User: What chemical problem does this site on a chitin-binding type-3 domain-containing protein pose for a helical minibinder?

Target: MRNDILEQAQEIRTSIDSVTGTLADADAAKNPMLFLPWEADTKYAVGDRRRHGGKVYKCLQAHTSQADWEPPAVPALWVVVNVSSPGTIDDPIQASRGMEYEYGKYYLDPEDKKTYLCKRLNETGTIVLYYLPHELIGQYFEEVT

Starting binder: SRAQRLIEEFLKMFRSGKATEEELLEIFENILEEVKDDKEIYRIFYMEYKRLKVYLKVIRKLQ

Predicted structure:
């Protein structure tokens, strides 16, 4: 009886997970309450999304969590799911090293706090760059004045 | 048990895709009432109830 009800609770969780698992990261980031909280001693698969500290984190590598491995402490295992910025001049994407940059999008450099336009000479599309925009002025970025 | 029947009914309604937000929430609230005396079970269902409510609001806005 009690075990049957616990099994049925798991069916409900799985059913809700199947529909929330189809949400795009942008919608997920806006609705952290959709996701179960991160827990220690729990098996996670790549792509699992969990709430921690008011944010949604996505699992990057399959693992079993430990008490000291809260998502902010282990960036190799978890990445914060950010609300997607459109990359316009008024709402630029926050830049980071190793990020995929898109031609024609605007980026906020976290080190100098300035906005840059991604412009690759005579090209379009995307590129992964291991430098921040202020480090590649003239080649891939121009400062927005 | 009544709890088990309500849970089975909820799953059928949820999986069908045809139940309204009000119907789904009403039956889930009845489940919560049926399990309220077992605090561990209640907490588990209440977490799913909160998730369901948020999900239904998100889906309503996307339509």
């Amino acid at each position: 009886m009690r075990n049957d009800i616990l099994e049925q609770a798991q069916e409900i969780r799985t059913s809700i997970d199947s529909v929330t698992g189809t949400l795009a990261d942008a919608d997920a980031a806006k609705n952290p309450m959709l996701f179960l909280p991160w827990e220690a001693d729990t098996k996670y698969a790549v792509g699992d999304r969990r709430r921690h500290g008011g944010k949604v984190y996505k699992c990057l590598q399959a693992h079993t969590s430990q008490a000291d491995w809260e998502p902010p402490a282990v960036p190799a295992l978890w990445v914060v799911v950010n609300v997607s910025s459109p990359g316009t001049i008024d709402d630029p994407i926050q830049a980071s090293r190793g990020m995929e940059y898109e031609y024609g999008k605007y980026y906020l450099d976290p080190e100098d706090k300035k906005t840059y336009l991604c412009k690759r000479l005579n090209e379009t599309g995307t590129i992964v760059l291991y430098y921040l925009p202020h480090e590649l002025i003239g080649q891939y970025f121009e400062e927005v004045t | 048990s009544r709890a088990q029947r309500l849970i089975e009914e909820f799953l059928k309604m949820f999986r069908s895709g045809k139940a309204t937000e009000e119907e789904l929430l009403e039956i889930f609230e009845n489940i919560l009432e049926e399990v309220k005396d077992d605090k561990e079970i209640y907490r588990i269902f209440y977490m799913e109830y909160k998730r369901l409510k948020v999900y239904l609001k998100v889906i309503r806005k996307l339509q």

Model: The binder has to cover greasy side chains, such as the target's Ile5, Ile12, Ile16 and Leu34, while accommodating the charges among them, including Arg2, Glu11, Arg13 and Asp17. It does so mainly with its first and third helices. All structures and effects here come from comparing computed models, and none is measured.

User: Evaluate changing the binder's isoleucine 7 to tryptophan and glutamate 40 to tyrosine.

Model: Predicted affinity falls sharply, and no reliable complex emerges. In the starting design, our first parent, Ile7 lies against target Gln8 and Ile12, while Glu40 pairs with target Arg2. Added bulk or lost charge could be responsible.

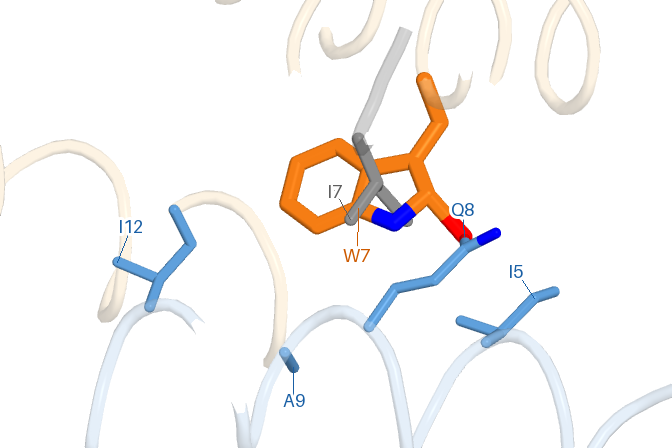
Isoleucine 7 to tryptophan near target Gln8 and Ile12, with the old side chain gray, the new one orange and target residues blue. Dashes in these pictures mark polar contacts in a single prediction; the text counts only contacts that most of the models share.

User: I can only afford improvements. Does alanine 3 to leucine, with glutamate 40 to lysine and isoleucine 44 to aspartate, qualify?

Model: It doesn't; predicted binding goes down. Leu3 gains packing against target Ile5, but Lys40 gives up the salt bridge to target Arg2, and Asp44 only grazes the surface. Putting a positive charge where an acid met arginine is a plausible cost.

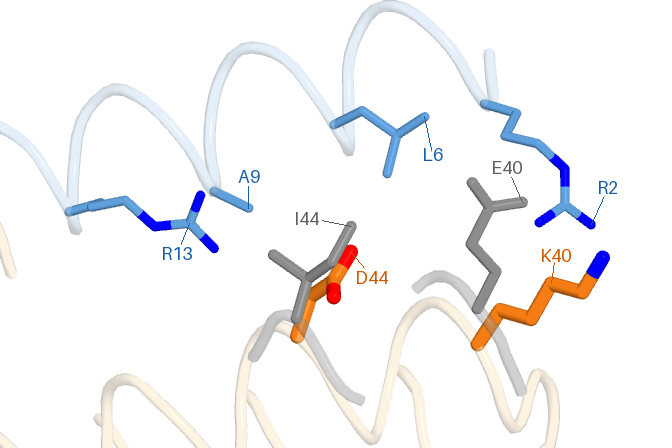
Isoleucine 44 to aspartate and glutamate 40 to lysine, with target Arg2, Leu6, Ala9 and Arg13.

User: Do phenylalanine 45 to glutamate and arginine 51 to tyrosine make it bind better?

Model: No, it is predicted to bind far worse, with no dependable pose. The parent's Phe45 covers target Ile5, Ala9 and Ile12, an unwelcoming patch for a charge. Its Arg51 pairs with target Asp17 and hydrogen-bonds to the Leu34 backbone, and tyrosine cannot supply that salt bridge.

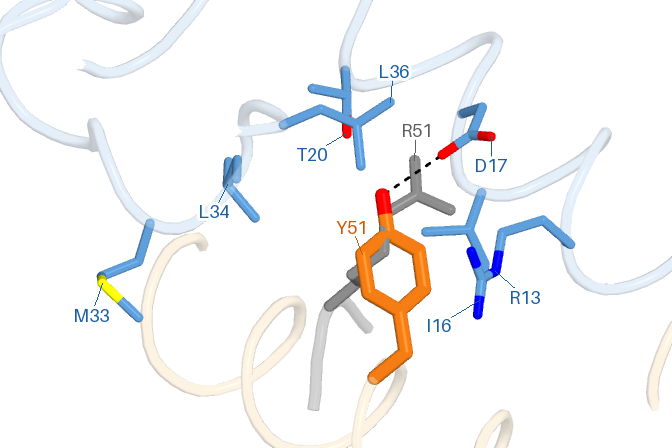
Arginine 51 to tyrosine, with target Ile16, Asp17 and Leu34.

User: Is the variant with glutamate 8 to arginine and isoleucine 41 to phenylalanine a better binder than the parent?

Model: No, they are predicted to be on par. Binder position 8 only brushes target Gln8 with either charge. Phe41 keeps the contacts with target Arg2 and Ile5 and adds Leu6, to no evident net benefit. The parent stays.

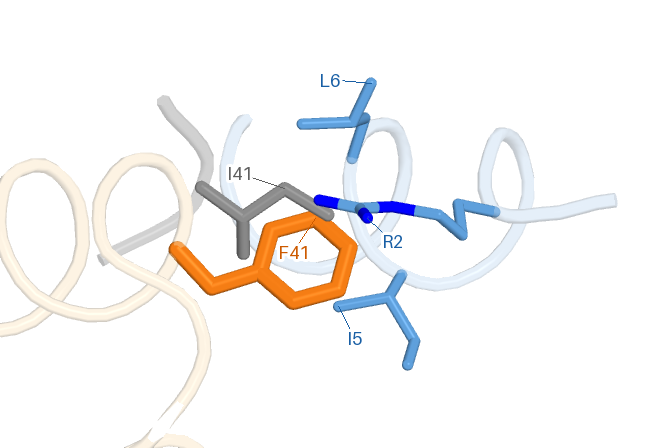
Isoleucine 41 to phenylalanine, with target Arg2, Ile5 and Leu6.

User: Evaluate phenylalanine 45 to leucine with valine 54 to alanine.

Model: Predicted affinity increases, and this becomes the parent. Leu45 keeps only target Ala9 from the ring's patch, while Ala54 trades target Asn31 for Met33 and keeps Leu34. Binder Ile41 shifts from target Arg2 to Leu6. Smaller side chains may let the third helix settle better, though neither change can be credited alone.

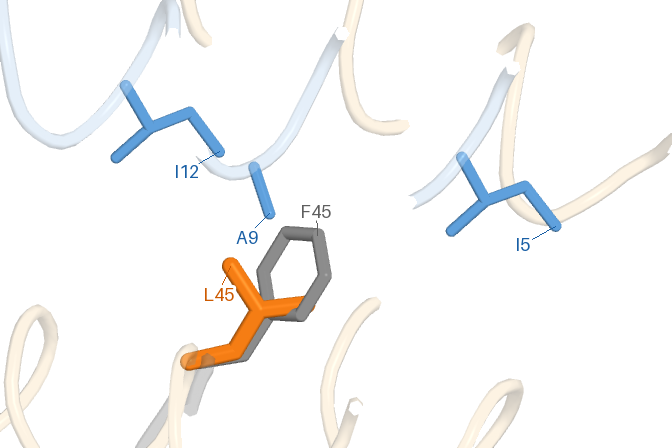
Phenylalanine 45 to leucine, with target Ile5, Ala9 and Ile12.

User: Do leucine 11 to isoleucine, phenylalanine 14 to arginine and isoleucine 44 to lysine earn a place in my budget?

Model: They don't; predicted binding drops steeply. Ile11 preserves the leucine's contacts, and Lys44 remains peripheral. Arg14 hydrogen-bonds to target Ser15 but abandons Ile16 and Val19, which the ring covered, so lost hydrophobic packing is a likely contributor.

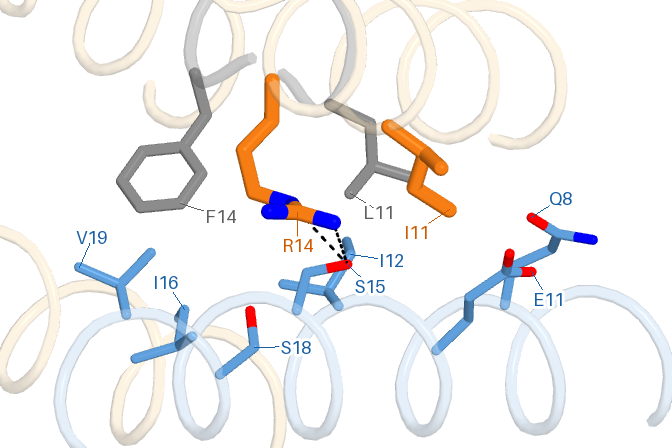
Leucine 11 to isoleucine and phenylalanine 14 to arginine, with target Ile12, Ser15, Ile16 and Val19.

User: Does glutamate 48 to tyrosine, with alanine 54 to glutamate, help binding?

Model: No, the variant is predicted to bind worse. Tyr48 adds packing on target Ala9 but forfeits the salt bridge to Arg13. Glu54 loses target Met33 and brings a charge beside greasy Leu34. Both look like poor chemical matches.

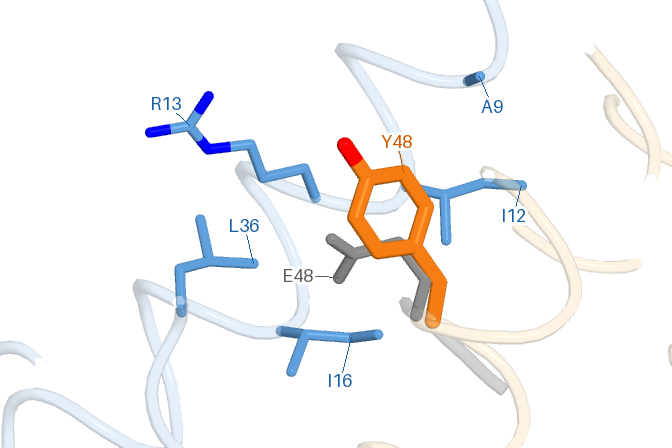
Glutamate 48 to tyrosine, with target Ala9, Ile12 and Arg13.

User: Is the version with glutamate 40 to leucine and tyrosine 55 to phenylalanine better than the parent?

Model: No, it is the poorer predicted binder. Phe55 rests on target Val19 as tyrosine did. Leu40 touches target Arg2 but cannot pair with its charge, making the missing salt bridge the more visible suspect.

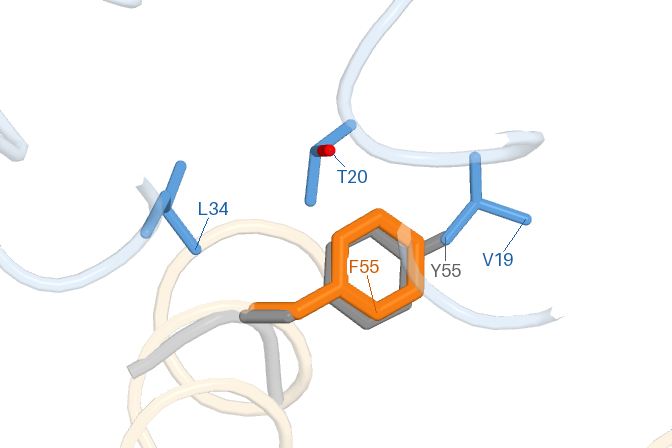
Tyrosine 55 to phenylalanine, with target Val19, Thr20 and Leu34.

User: Evaluate phenylalanine 14 to glutamine with arginine 15 to leucine.

Model: Predicted affinity decreases. Gln14 swaps the ring's packing for a hydrogen bond to target Ser15, and Leu15 loses the salt bridge to target Glu11. Again, a polar contact seems poor compensation for uncovering target Ile16 and Val19.

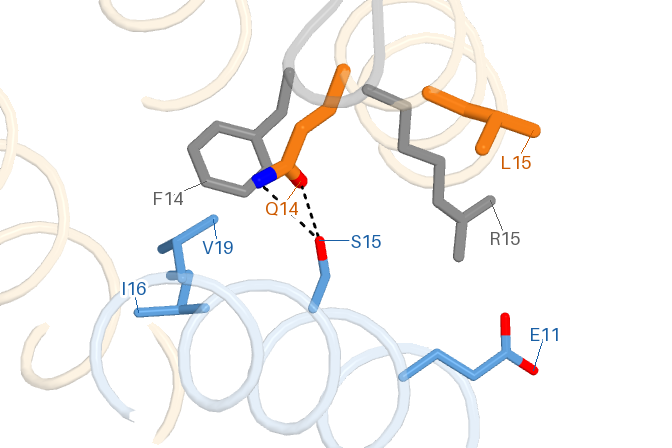
Phenylalanine 14 to glutamine and arginine 15 to leucine, with target Glu11, Ser15, Ile16 and Val19.

User: Would glutamate 48 to glycine and alanine 54 to arginine qualify as an improvement?

Model: They wouldn't; modelled binding goes down. Gly48 loses the salt bridge to target Arg13, and glycine also tends to destabilize helices. Arg54 still touches target Met33 and Leu34, but binder Arg51 slips off target Ile16 and Leu34.

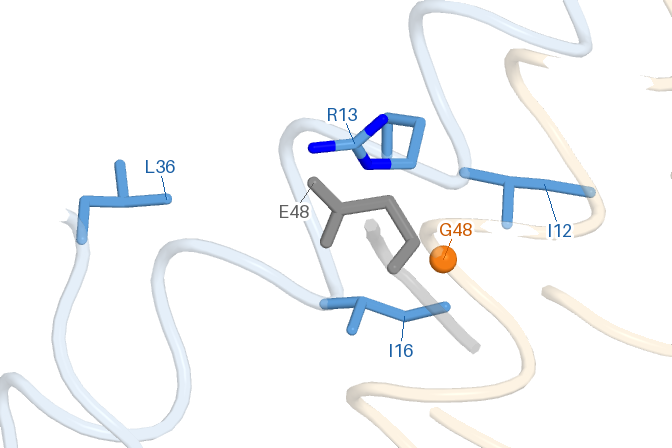
Glutamate 48 to glycine, with target Ile12, Arg13 and Ile16.

User: Does it bind better with isoleucine 7 to tyrosine and arginine 51 to phenylalanine?

Model: No, the prediction is far worse, without a trustworthy pose. Tyrosine may crowd target Gln8 and Ile12, while phenylalanine can make neither of the arginine's polar bonds to target Asp17 and Leu34. Rings have now fared badly twice at each position, though never as lone changes.

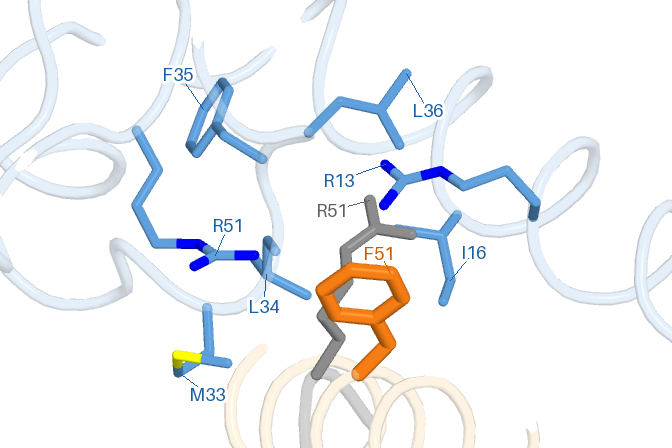
Arginine 51 to phenylalanine, with target Arg13, Ile16, Leu34 and Leu36.

User: Does the variant with glutamine 4 to glutamate, glutamate 8 to glutamine and phenylalanine 14 to valine beat the parent?

Model: No, it is a much poorer binder in the model. Glu4 hydrogen-bonds to the target's Met1 backbone but sits near the like charge of Asp4. Binder Gln8 gains a hydrogen bond to target Gln8. Val14 scarcely reaches target Ser15, suggesting that this position needs length as well as greasiness.

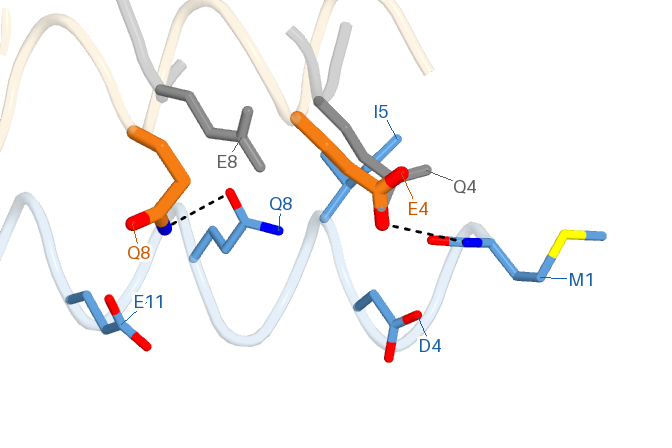
Glutamine 4 to glutamate and glutamate 8 to glutamine, with target Met1, Asp4 and Gln8.

User: Evaluate phenylalanine 14 to valine with methionine 47 to lysine.

Model: Predicted affinity decreases. Val14 again falls short of the ring's patch, and Lys47 lets go of target Pro37. The binder's salt bridges to target Glu11 and Arg13 also vanish, so the disturbance appears to spread beyond the changed residues.

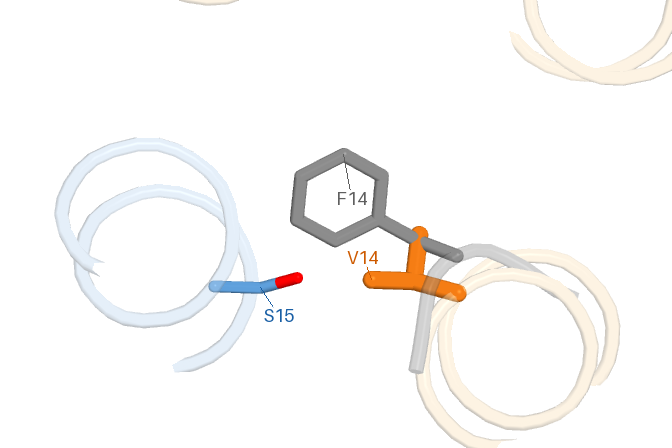
Phenylalanine 14 to valine near target Ser15, with the old binder overlaid on the new pose.

User: Are isoleucine 41 to tryptophan and arginine 43 to glutamate worth my budget?

Model: They aren't; predicted binding falls heavily, and the pose becomes uncertain. The parent's Ile41 sits against target Ile5 and Leu6. Phenylalanine was tolerated there in an earlier parent, but tryptophan may be too large. Binder Arg43 has no lasting target contact, though reversing its charge could still matter.

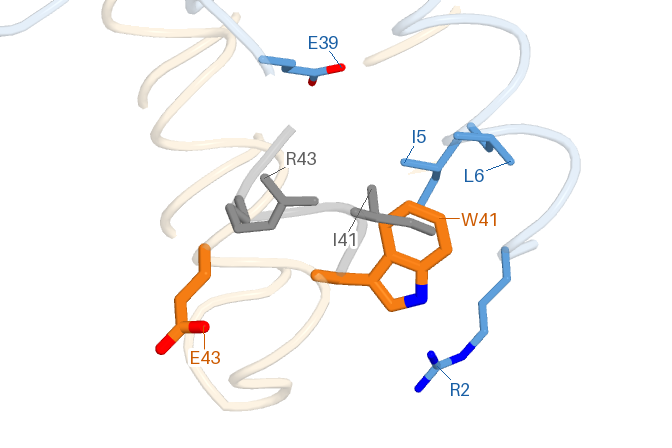
Isoleucine 41 to tryptophan and arginine 43 to glutamate, with target Ile5, Leu6 and Glu39.

User: Do glutamine 4 to asparagine, leucine 11 to glutamate and glutamate 48 to aspartate improve binding?

Model: Yes, predicted binding goes up, and all three carry forward. Asn4 adds a hydrogen bond to target Gln8. Binder Glu11 still packs on target Ile12 and now hydrogen-bonds to its backbone and to Ser15. Asp48 retains the bridge to target Arg13 while moving from Ile12 to Ile16. Together these seem to outweigh binder Arg15 losing its bridge to target Glu11.

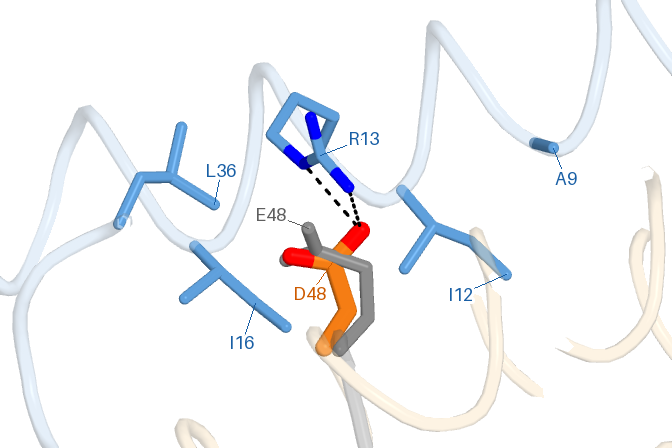
Glutamate 48 to aspartate, with target Ile12, Arg13 and Ile16.

User: Is the version with phenylalanine 28 to leucine and alanine 54 to phenylalanine better than this parent?

Model: No, its predicted binding is far poorer. Leu28 still touches target Ile12, and Phe54 adds target Asn31, which binder Val58 loses. The contacts don't explain so large a drop; crowding or a weakened binder core is possible.

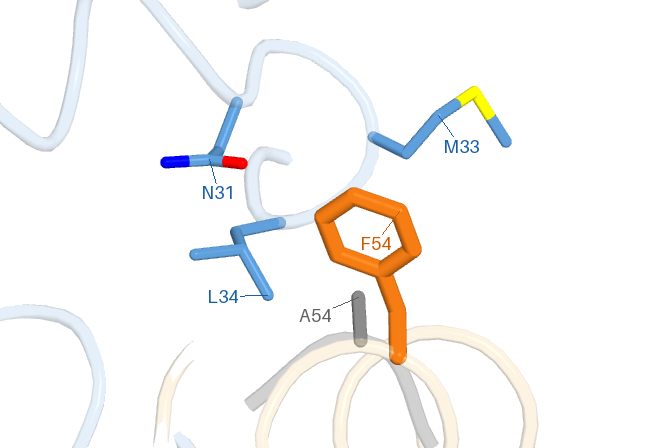
Alanine 54 to phenylalanine, with target Asn31, Met33 and Leu34.

User: Evaluate glutamate 11 to aspartate, leucine 45 to glutamate and leucine 52 to phenylalanine.

Model: Predicted affinity decreases greatly. Asp11, one carbon shorter, loses the hydrogen bonds to target Ile12 and Ser15. Glu45 leaves target Ala9, consistent with that patch preferring a nonpolar partner. Binder position 52 only skims target Ile16 either way.

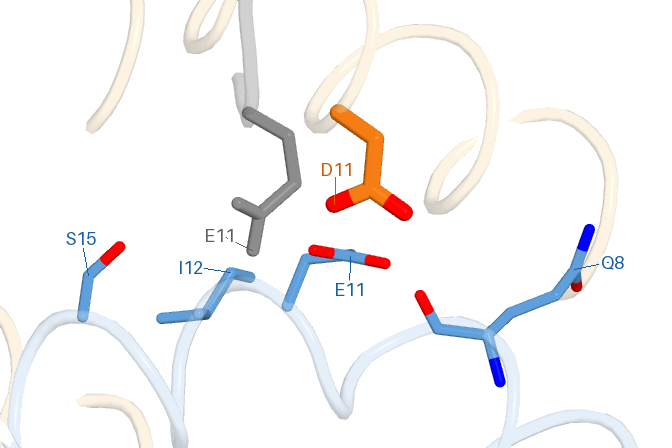
Glutamate 11 to aspartate, with target Ile12 and Ser15.

User: Do asparagine 4 to glutamine and leucine 62 to lysine make the cut?

Model: They do; predicted binding goes up, and both are kept. The restored Gln4 gives up one hydrogen bond to target Gln8 but regains Ile5. Lys62 forms a salt bridge with target Asp27, which leucine hardly reached. That pairing plausibly helps, although its effect isn't isolated.

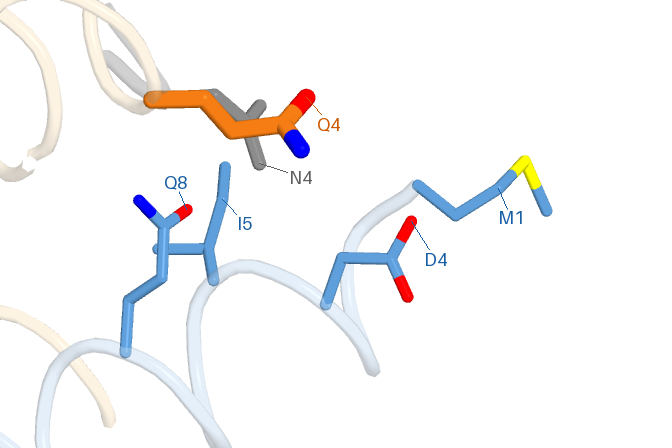
Asparagine 4 to glutamine, with target Ile5 and Gln8.

User: Which design is best overall, and what does this target want?

Model: That last variant, which is predicted to bind far better than the start: SRAQRLIEEFEKMFRSGKATEEELLEIFENILEEVKDDKEIYRILYMDYKRLKAYLKVIRKKQ

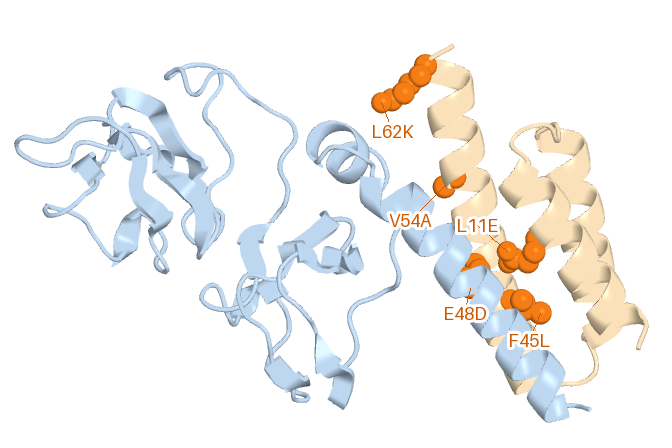
The final complex, with the target pale blue, the binder pale orange and side chains that differ from the start as orange spheres.

The predictions favor a hydrophobic center: binder Ile7, Phe10 and Phe28 around target Ile12, the Phe14 ring over Ser15 and Val19, and Ile41 on Ile5 and Leu6. Modest nonpolar side chains suit binder positions 45 and 54, with leucine against target Ala9 and alanine against Met33 and Leu34.

Around this, they favor matched charges: binder Asp38 and Glu40 for target Arg2, Asp48 for Arg13, Arg51 for Asp17, and Lys62 for Asp27. Binder Glu11 supplies the reach to hydrogen-bond with target Ser15, and an amide at position 4 suits target Gln8.

They argue against rings at binder positions 7 and 51, tryptophan at 41, short or polar residues at 14, charge at 45, large residues at 54, and losing the acids at 40 and 48. Because the changes come in groups, each preference remains an inference.